The target is a HicB-like antitoxin domain-containing protein from Acidobacteriota.

Target sequence: MKSVRKNRNGRVRKPEVPVTIGKYTFNVIITPNDPDGYLVTCPALPGLVTQGDTLEEAREMAADALACHLESMIEDGLPIPDDLTFITPVSVKVA

Starting nanobody: QVQLVESGGGLVQAGGSLRLACIASGRTSSIGAMAWFRQAPGKEREFVAAINWSGSYTYYGESVKGRFTISRDNAKNTVYLQMNRLKPEDTAVYFCAADRARPAGYFLLNGFPFWGQGTQVTVSS

Predicted structure:
Amino acid sequence: MKSVRKNRNGRVRKPEVPVTIGKYTFNVIITPNDPDGYLVTCPALPGLVTQGDTLEEAREMAADALACHLESMIEDGLPIPDDLTFITPVSVKVA
Amino acid sequence: QVQLVESGGGLVQAGGSLRLACIASGRTSSIGAMAWFRQAPGKEREFVAAINWSGSYTYYGESVKGRFTISRDNAKNTVYLQMNRLKPEDTAVYFCAADRARPAGYFLLNGFPFWGQGTQVTVSS
């Protein structure tokens, strides 16, 4: 974390320029991994992959990976994409 | 700063098996993940499999899931790709790649900076 101060929810502490990480929300896809665990991918950030041993750990690992990667993108001056993913069940009949 | 050397490629009949190895040297302490990619003639390079440095998890491309296994030895400088039930469409040059360590141990499949020279795998029918 460069040029920031931290108290609550921040890992950071520091100067003056208002650098806000902000609250970002991204959809992740969590699927069973082989031989075990749960694999995490993120449609809005193609190529990002992580995993957890349980669904709950996978959510935690997803949050950690997203936070680390987004901080890196911001530090490098890269635009953060909006997550425009819409997830919905669709039921069909097949003969 | 990281050199990768693949080995184990060759000619094999469909249904057969091969085991590729990739040995990393140089500044290997900075490696956080290793992966295999492949490129068939006239096609784009395709992700095959990846493993994080601690060996705690793997990720596979859909076309090889269930047939290929990526693994890592105890020395942590070598990864293997066990290829079973090979098909003619698996024919390609196979490349080893490495990525630096990342916080939280995640992969970026489109961000591997270090690459080997490749080893040819040919699967005959």

All structures and binding effects described here came from computation, not from measurement.

## Trial 1: Ser56Asn and Phe107Tyr

In the nanobody's CDR2 (numbered sequentially along the chain), Ser56 grazed the target's Gln51. In CDR3, Phe107 packed on target Val49 and shared a backbone hydrogen bond with it. The outcome of Ser56Asn with Phe107Tyr was a predicted gain in binding, and this variant became the parent, the base for further substitutions.

Tyr107 kept both interactions, while Asn56 made no lasting contact. Nanobody Tyr57 traded its packing on target Thr50 for Gly52 and gained a hydrogen bond to Asp53. That shift may have helped, but neither substitution could be credited alone.

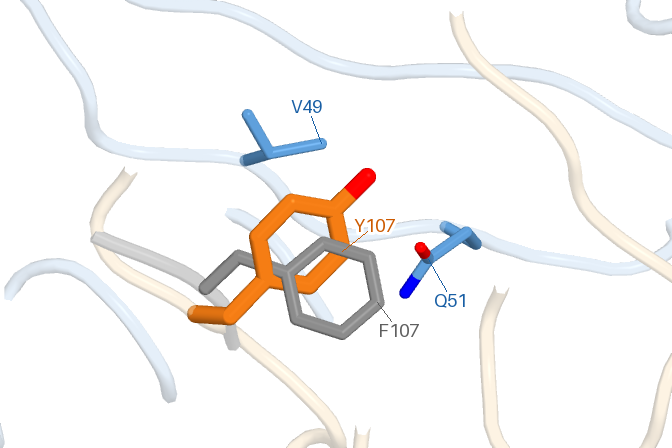
Phe107Tyr beside target Val49 and Gln51, with the old side chain gray, the new one orange and target residues blue. Only one of the repeated predictions is pictured each time, with dashes for its possible hydrogen bonds; some don't hold up in repeat predictions, and the text doesn't count them.

## Trial 2: Tyr57Lys and Ala104Gly

Tyr57 lay against target Gln51 and Gly52 and hydrogen-bonded to Asp53, while CDR3's Ala104 touched target Asp64. Grafting Tyr57Lys and Ala104Gly onto the parent greatly loosened its predicted grip. No reliable binding pose emerged, so there were no new contacts to explain the loss.

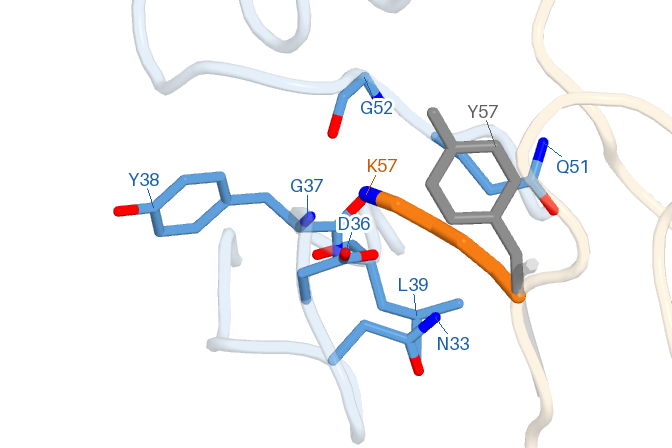
Tyr57Lys laid onto the parent's pose, near target Asn33, Gln51 and Gly52.

## Trial 3: Tyr59Val and Leu109Ser

CDR2's Tyr59 rested on target Leu39 and Val49. CDR3's Leu109 packed on target Gly47 and Val49, with a backbone hydrogen bond to Gly47. With Tyr59Val and Leu109Ser, predicted binding deteriorated sharply. The complex could not be modelled with confidence, perhaps because both smaller side chains withdrew hydrophobic cover from Val49.

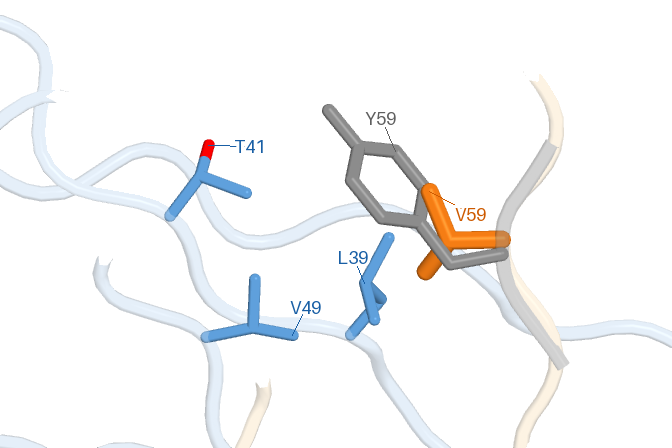
Tyr59Val laid onto the parent's pose, near target Leu39, Thr41 and Val49.

## Trial 4: Tyr57Pro and Tyr59Gln

These tyrosines together spanned target Leu39, Val49 and Gln51 through Asp53. The outcome of Tyr57Pro with Tyr59Gln was a large predicted loss of binding. Pro57 kept only Gln51, and Gln59 only Leu39. Removing both rings probably cost packing surface, and proline may also have strained the backbone.

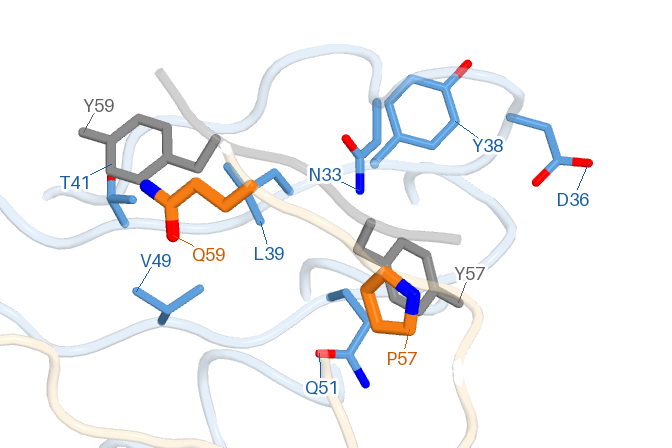
Tyr57Pro and Tyr59Gln near target Leu39, Val49 and Gln51.

## Trial 5: Tyr59Phe and Tyr107Phe

Both tyrosines touched target Val49, with Tyr59 also reaching Leu39. Introducing Tyr59Phe and Tyr107Phe loosened the parent's predicted grip. The phenylalanines preserved the packing and the backbone bond at 107, so the contacts did not explain the decline. At least one of the lost hydroxyls presumably mattered.

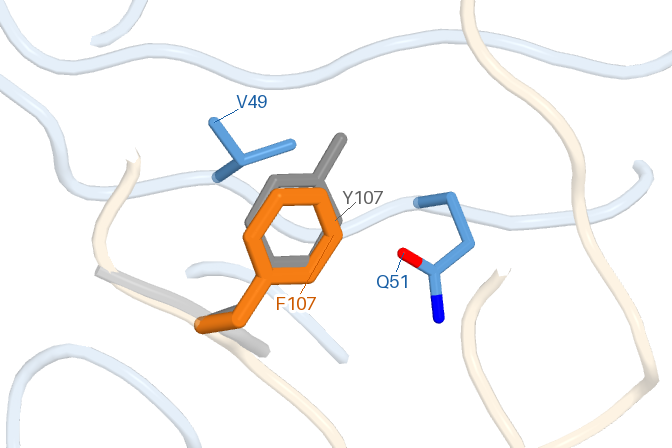
Tyr107Phe beside target Val49 and Gln51.

## Trial 6: Asp99Glu

CDR3's Asp99 had no stable contact with the target. With Asp99Glu, predicted binding held about steady, and the parent was kept. Glu99 also stayed clear of the target, although nanobody Tyr59 picked up target Thr41. Keeping the same charge away from the interface plausibly disturbed little.

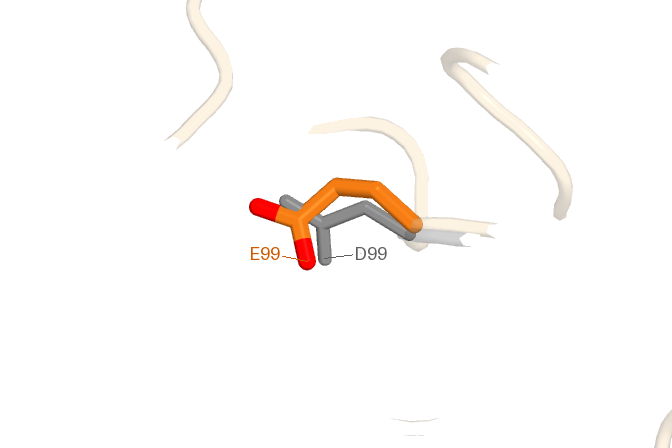
Asp99Glu, with no target residue close enough to draw.

## Trial 7: Ser29Asp

Ser29, in CDR1, likewise lacked a lasting target contact. The outcome of Ser29Asp was a predicted gain in binding, and the variant became the parent. Asp29 formed no steady contact either, so any benefit was probably indirect, perhaps through charge or loop shape.

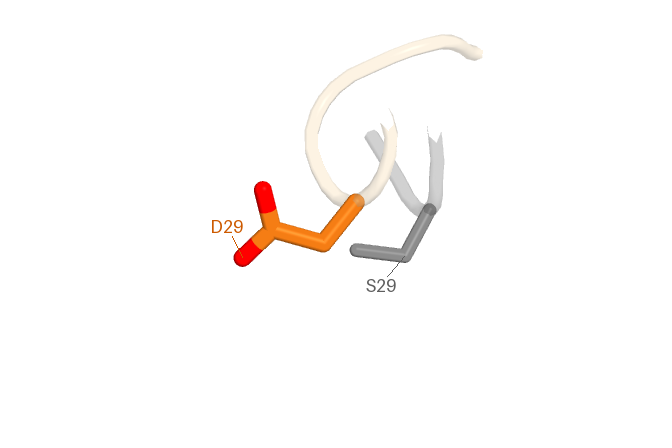
Ser29Asp, with no target residue within drawing range.

## Trial 8: Tyr106Leu and Tyr107Phe

CDR3's Tyr106 nestled among target Leu48, Thr50 and the helix residues Ala65, Cys68 and His69. In this parent, Tyr107 hydrogen-bonded to target Gln51 as well as holding Val49. Grafting on Tyr106Leu and Tyr107Phe greatly weakened the predicted grip.

Leu106 reached only Leu48 and Ala65, Phe107 lost the Gln51 bond, and nanobody Tyr59 slipped off Val49. Leucine was probably too small to fill the site, though the missing hydroxyl at 107 may have shared the blame.

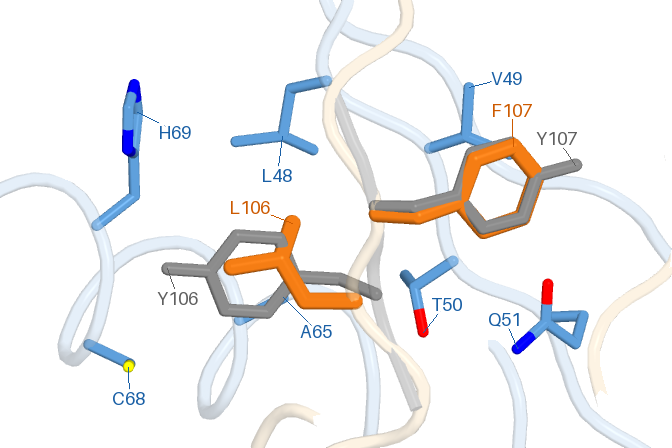
Tyr106Leu and Tyr107Phe among target Leu48, Val49, Gln51, Ala65 and His69.

## Trial 9: Tyr57Asn and Tyr106Arg

Tyr57 lay along target Gln51 and Gly52 and hydrogen-bonded to Asp53, while Tyr106 sat between target Leu48 and the helix. With Tyr57Asn and Tyr106Arg, predicted binding fell far below the parent's. No dependable pose was found. A charged arginine probably suited the largely nonpolar site poorly, but its effect could not be separated from that of Asn57.

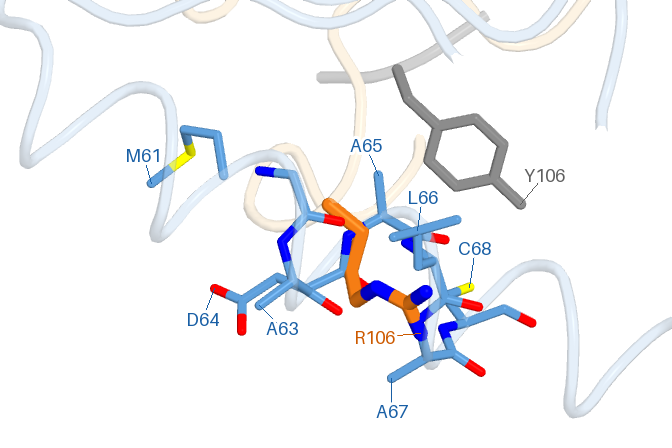
Tyr106Arg laid onto the parent's pose, near target Met61, Asp64, Ala65 and Cys68.

## Trial 10: Thr58Val and Leu109Asp

CDR2's Thr58 hydrogen-bonded to target Asn33 and Asp34, and Leu109 covered target Gly47 and Val49. The outcome of Thr58Val with Leu109Asp was a large predicted loss, with no trustworthy pose. Valine lacks threonine's hydroxyl, and aspartate would bring a charge to a nonpolar contact, so either could have been responsible.

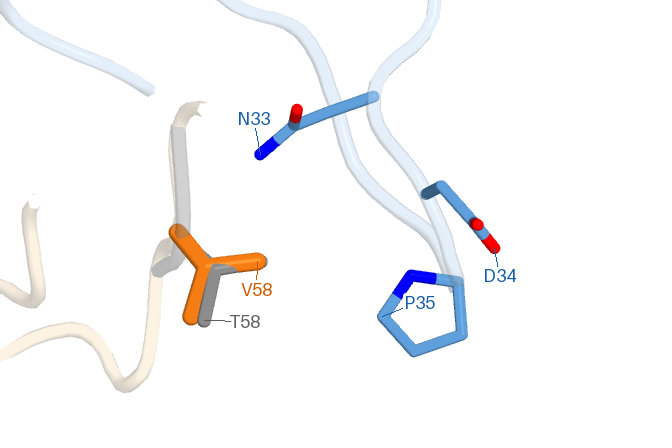
Thr58Val laid onto the parent's pose, beside target Asn33, Asp34 and Pro35.

## Trial 11: Asn52Val

CDR2's Asn52 formed a hydrogen bond with target Gln51. Placing Asn52Val in the parent greatly loosened its predicted grip. Val52 only brushed Gln51, and nanobody Ala104 and Tyr106 both lost contact with target Thr50. The asparagine's polar amide therefore seemed to help seat CDR3 as well as engage the target.

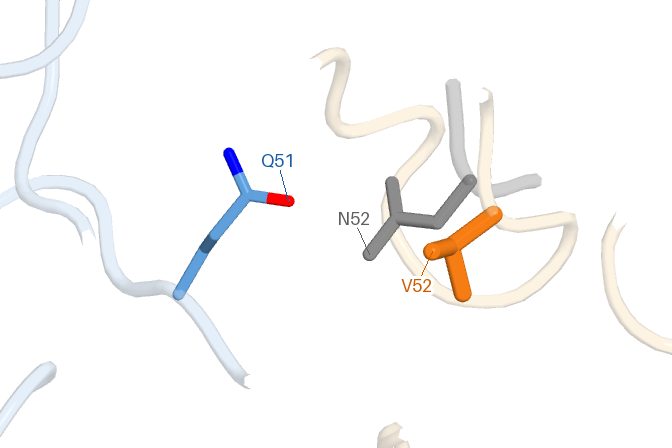
Asn52Val beside target Gln51.

## Trial 12: Gly105Arg and Tyr106Glu

CDR3's Gly105 skimmed target Val49 and Thr50, next to Tyr106 in its site against the helix. With Gly105Arg and Tyr106Glu, predicted binding deteriorated steeply. The model gave no credible pose. Crowding at 105 and a buried charge replacing the ring at 106 were both plausible causes.

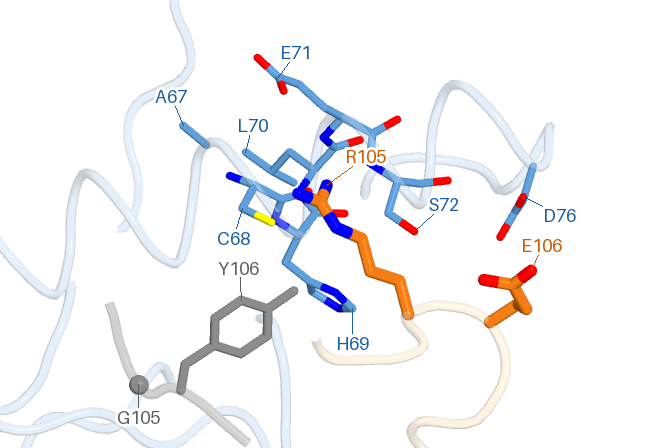
Gly105Arg and Tyr106Glu laid onto the parent's pose, near target Cys68, His69 and Ser72.

## Trial 13: Tyr57Lys and Ala104Gly

The substitutions of trial 2 returned on a parent that now carried Asp29. Tyr57 contacted target Gln51, Gly52 and Asp53, while Ala104 packed on target Met61, Asp64 and Ala65 and bonded through its backbone to Thr50. The outcome this time was a predicted gain in binding, and the variant became the parent.

Lys57 packed along the same target residues and formed a salt bridge with Asp53. Gly104 gave up the helix packing but kept the Thr50 bond. Nanobody Thr58 gained a backbone bond to target Gln51, while Tyr106 lost Thr50. The charge pairing may have helped, though neither substitution was tested alone. The contacts did not explain the reversal from trial 2, which showed how much a prediction can depend on the surrounding sequence.

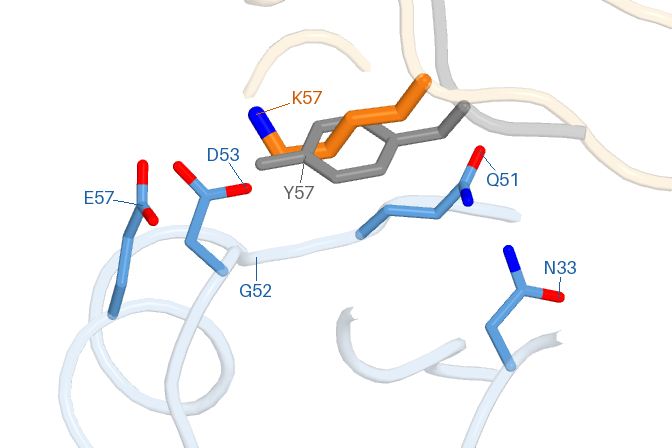
Tyr57Lys near target Gln51, Gly52, Asp53 and Glu57.

## Trial 14: Tyr59Ala

Tyr59 still bridged target Leu39 and Val49. Grafting Tyr59Ala onto the parent loosened its predicted grip. Ala59 scarcely reached Leu39 and left Val49 altogether, suggesting that the ring's reach across this hydrophobic patch was valuable.

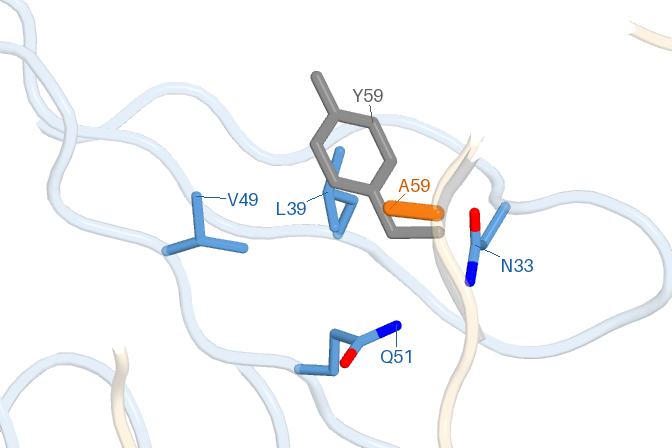
Tyr59Ala near target Leu39 and Val49.

## Trial 15: Tyr59Val and Gly105Asn

Tyr59 covered the same patch, and Gly105 lightly touched target Val49, Thr50 and Met61. With Tyr59Val and Gly105Asn, predicted binding deteriorated. Asn105 packed on Met61 and made a backbone bond to Thr50, but Val59 held only Leu39, and nanobody Lys57 lost target Gly52. The new contacts apparently did not make up for the lost packing.

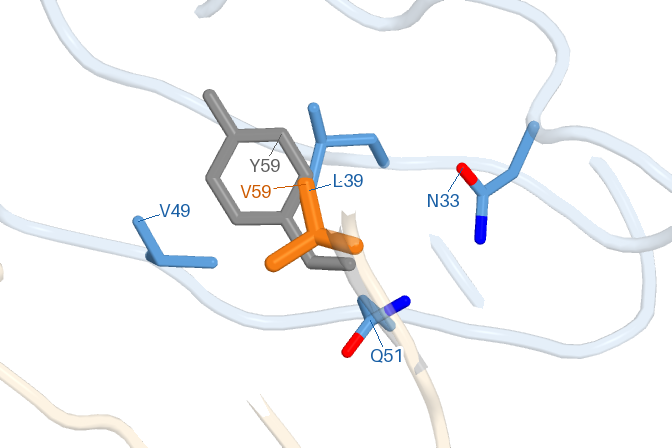
Tyr59Val near target Leu39 and Val49.

## Trial 16: Gly105Ile

Gly105 lay close to target Val49, Thr50 and Met61. The outcome of Gly105Ile was a large predicted loss of binding. No convincing pose remained. A bulky, branched side chain probably fitted this narrow space or the loop's backbone shape poorly, whereas asparagine had at least allowed a pose.

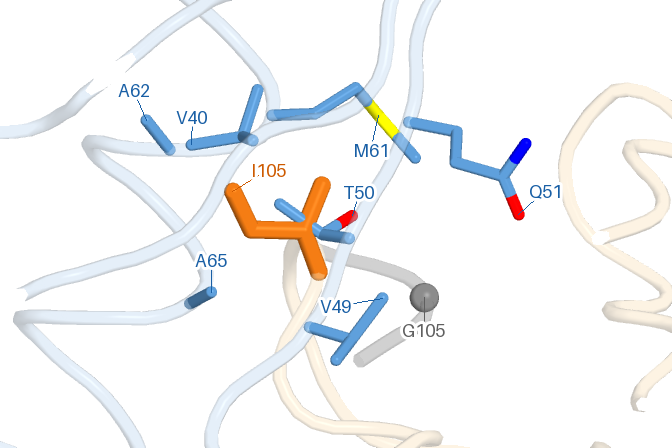
Gly105Ile laid onto the parent's pose, among target Val49, Thr50, Met61 and Ala65.

## Trial 17: Gly104Ala and Tyr107Phe

Gly104 made a backbone hydrogen bond to target Thr50, and Tyr107 held target Val49. Restoring the starting residues with Gly104Ala and Tyr107Phe greatly loosened the predicted grip. Ala104 packed on target Asp64 and Ala65 but lacked the Thr50 bond, while Phe107 kept its Val49 contacts. Alanine had made that bond in an earlier parent, so the loss may have reflected this particular combination.

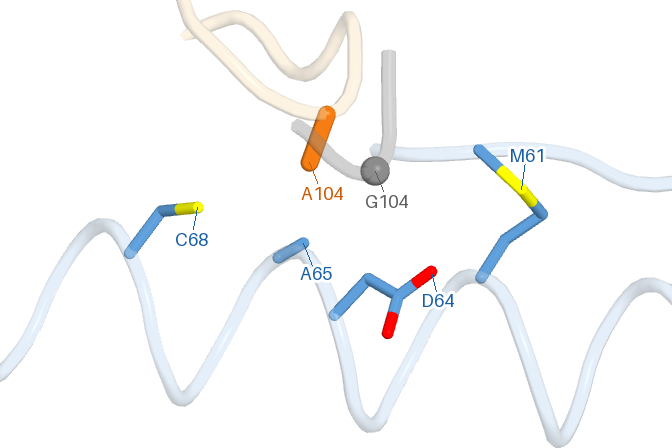
Gly104Ala near target Met61, Asp64, Ala65 and Cys68.

## What the predictions favor

The best design came from trial 13 and carried Ser29Asp, Ser56Asn, Tyr57Lys, Ala104Gly and Phe107Tyr. It had a confidently modelled interface and was predicted to bind far better than the starting nanobody.

Final sequence: QVQLVESGGGLVQAGGSLRLACIASGRTDSIGAMAWFRQAPGKEREFVAAINWSGNKTYYGESVKGRFTISRDNAKNTVYLQMNRLKPEDTAVYFCAADRARPGGYYLLNGFPFWGQGTQVTVSS

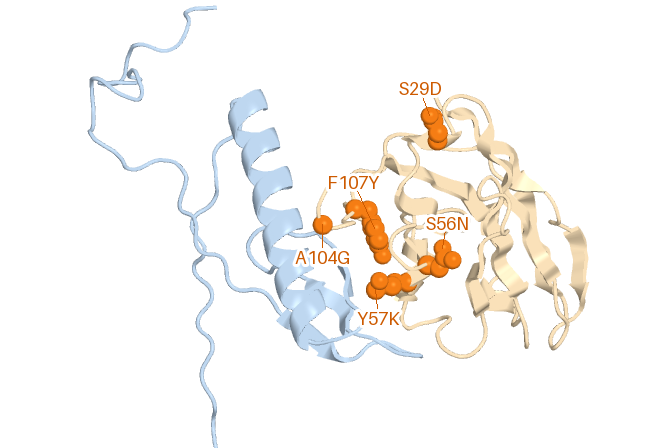
The final complex, with the target pale blue, the nanobody pale orange and side chains that differ from the start as orange spheres.

The predictions favored a binder that followed target Gly47 through Gln51 with backbone hydrogen bonds, made by nanobody residues 109, 107, 104 and 58. Large side chains covered the surface on either side. Nanobody Tyr59, Tyr107 and Leu109 gathered around target Val49, while Tyr106 and Leu108 packed on target Leu48 and His69. Tyr106 also met Ala65 and Cys68 on the target helix, with nanobody Arg102 and Pro103 joining it at Cys68.

At the polar edge, the models favored nanobody Asn52 over valine near target Gln51. They favored Lys57 opposite target Asp53 together with Gly104, but only once Asp29 was present. Glycine remained the preferred residue at 105.

The predictions argued most directly against shrinking Tyr59, making position 52 nonpolar or putting a bulky branch at 105. Smaller or charged residues at 106 and 109, and phenylalanine at 107, were also disfavored, although these were only tried alongside other substitutions.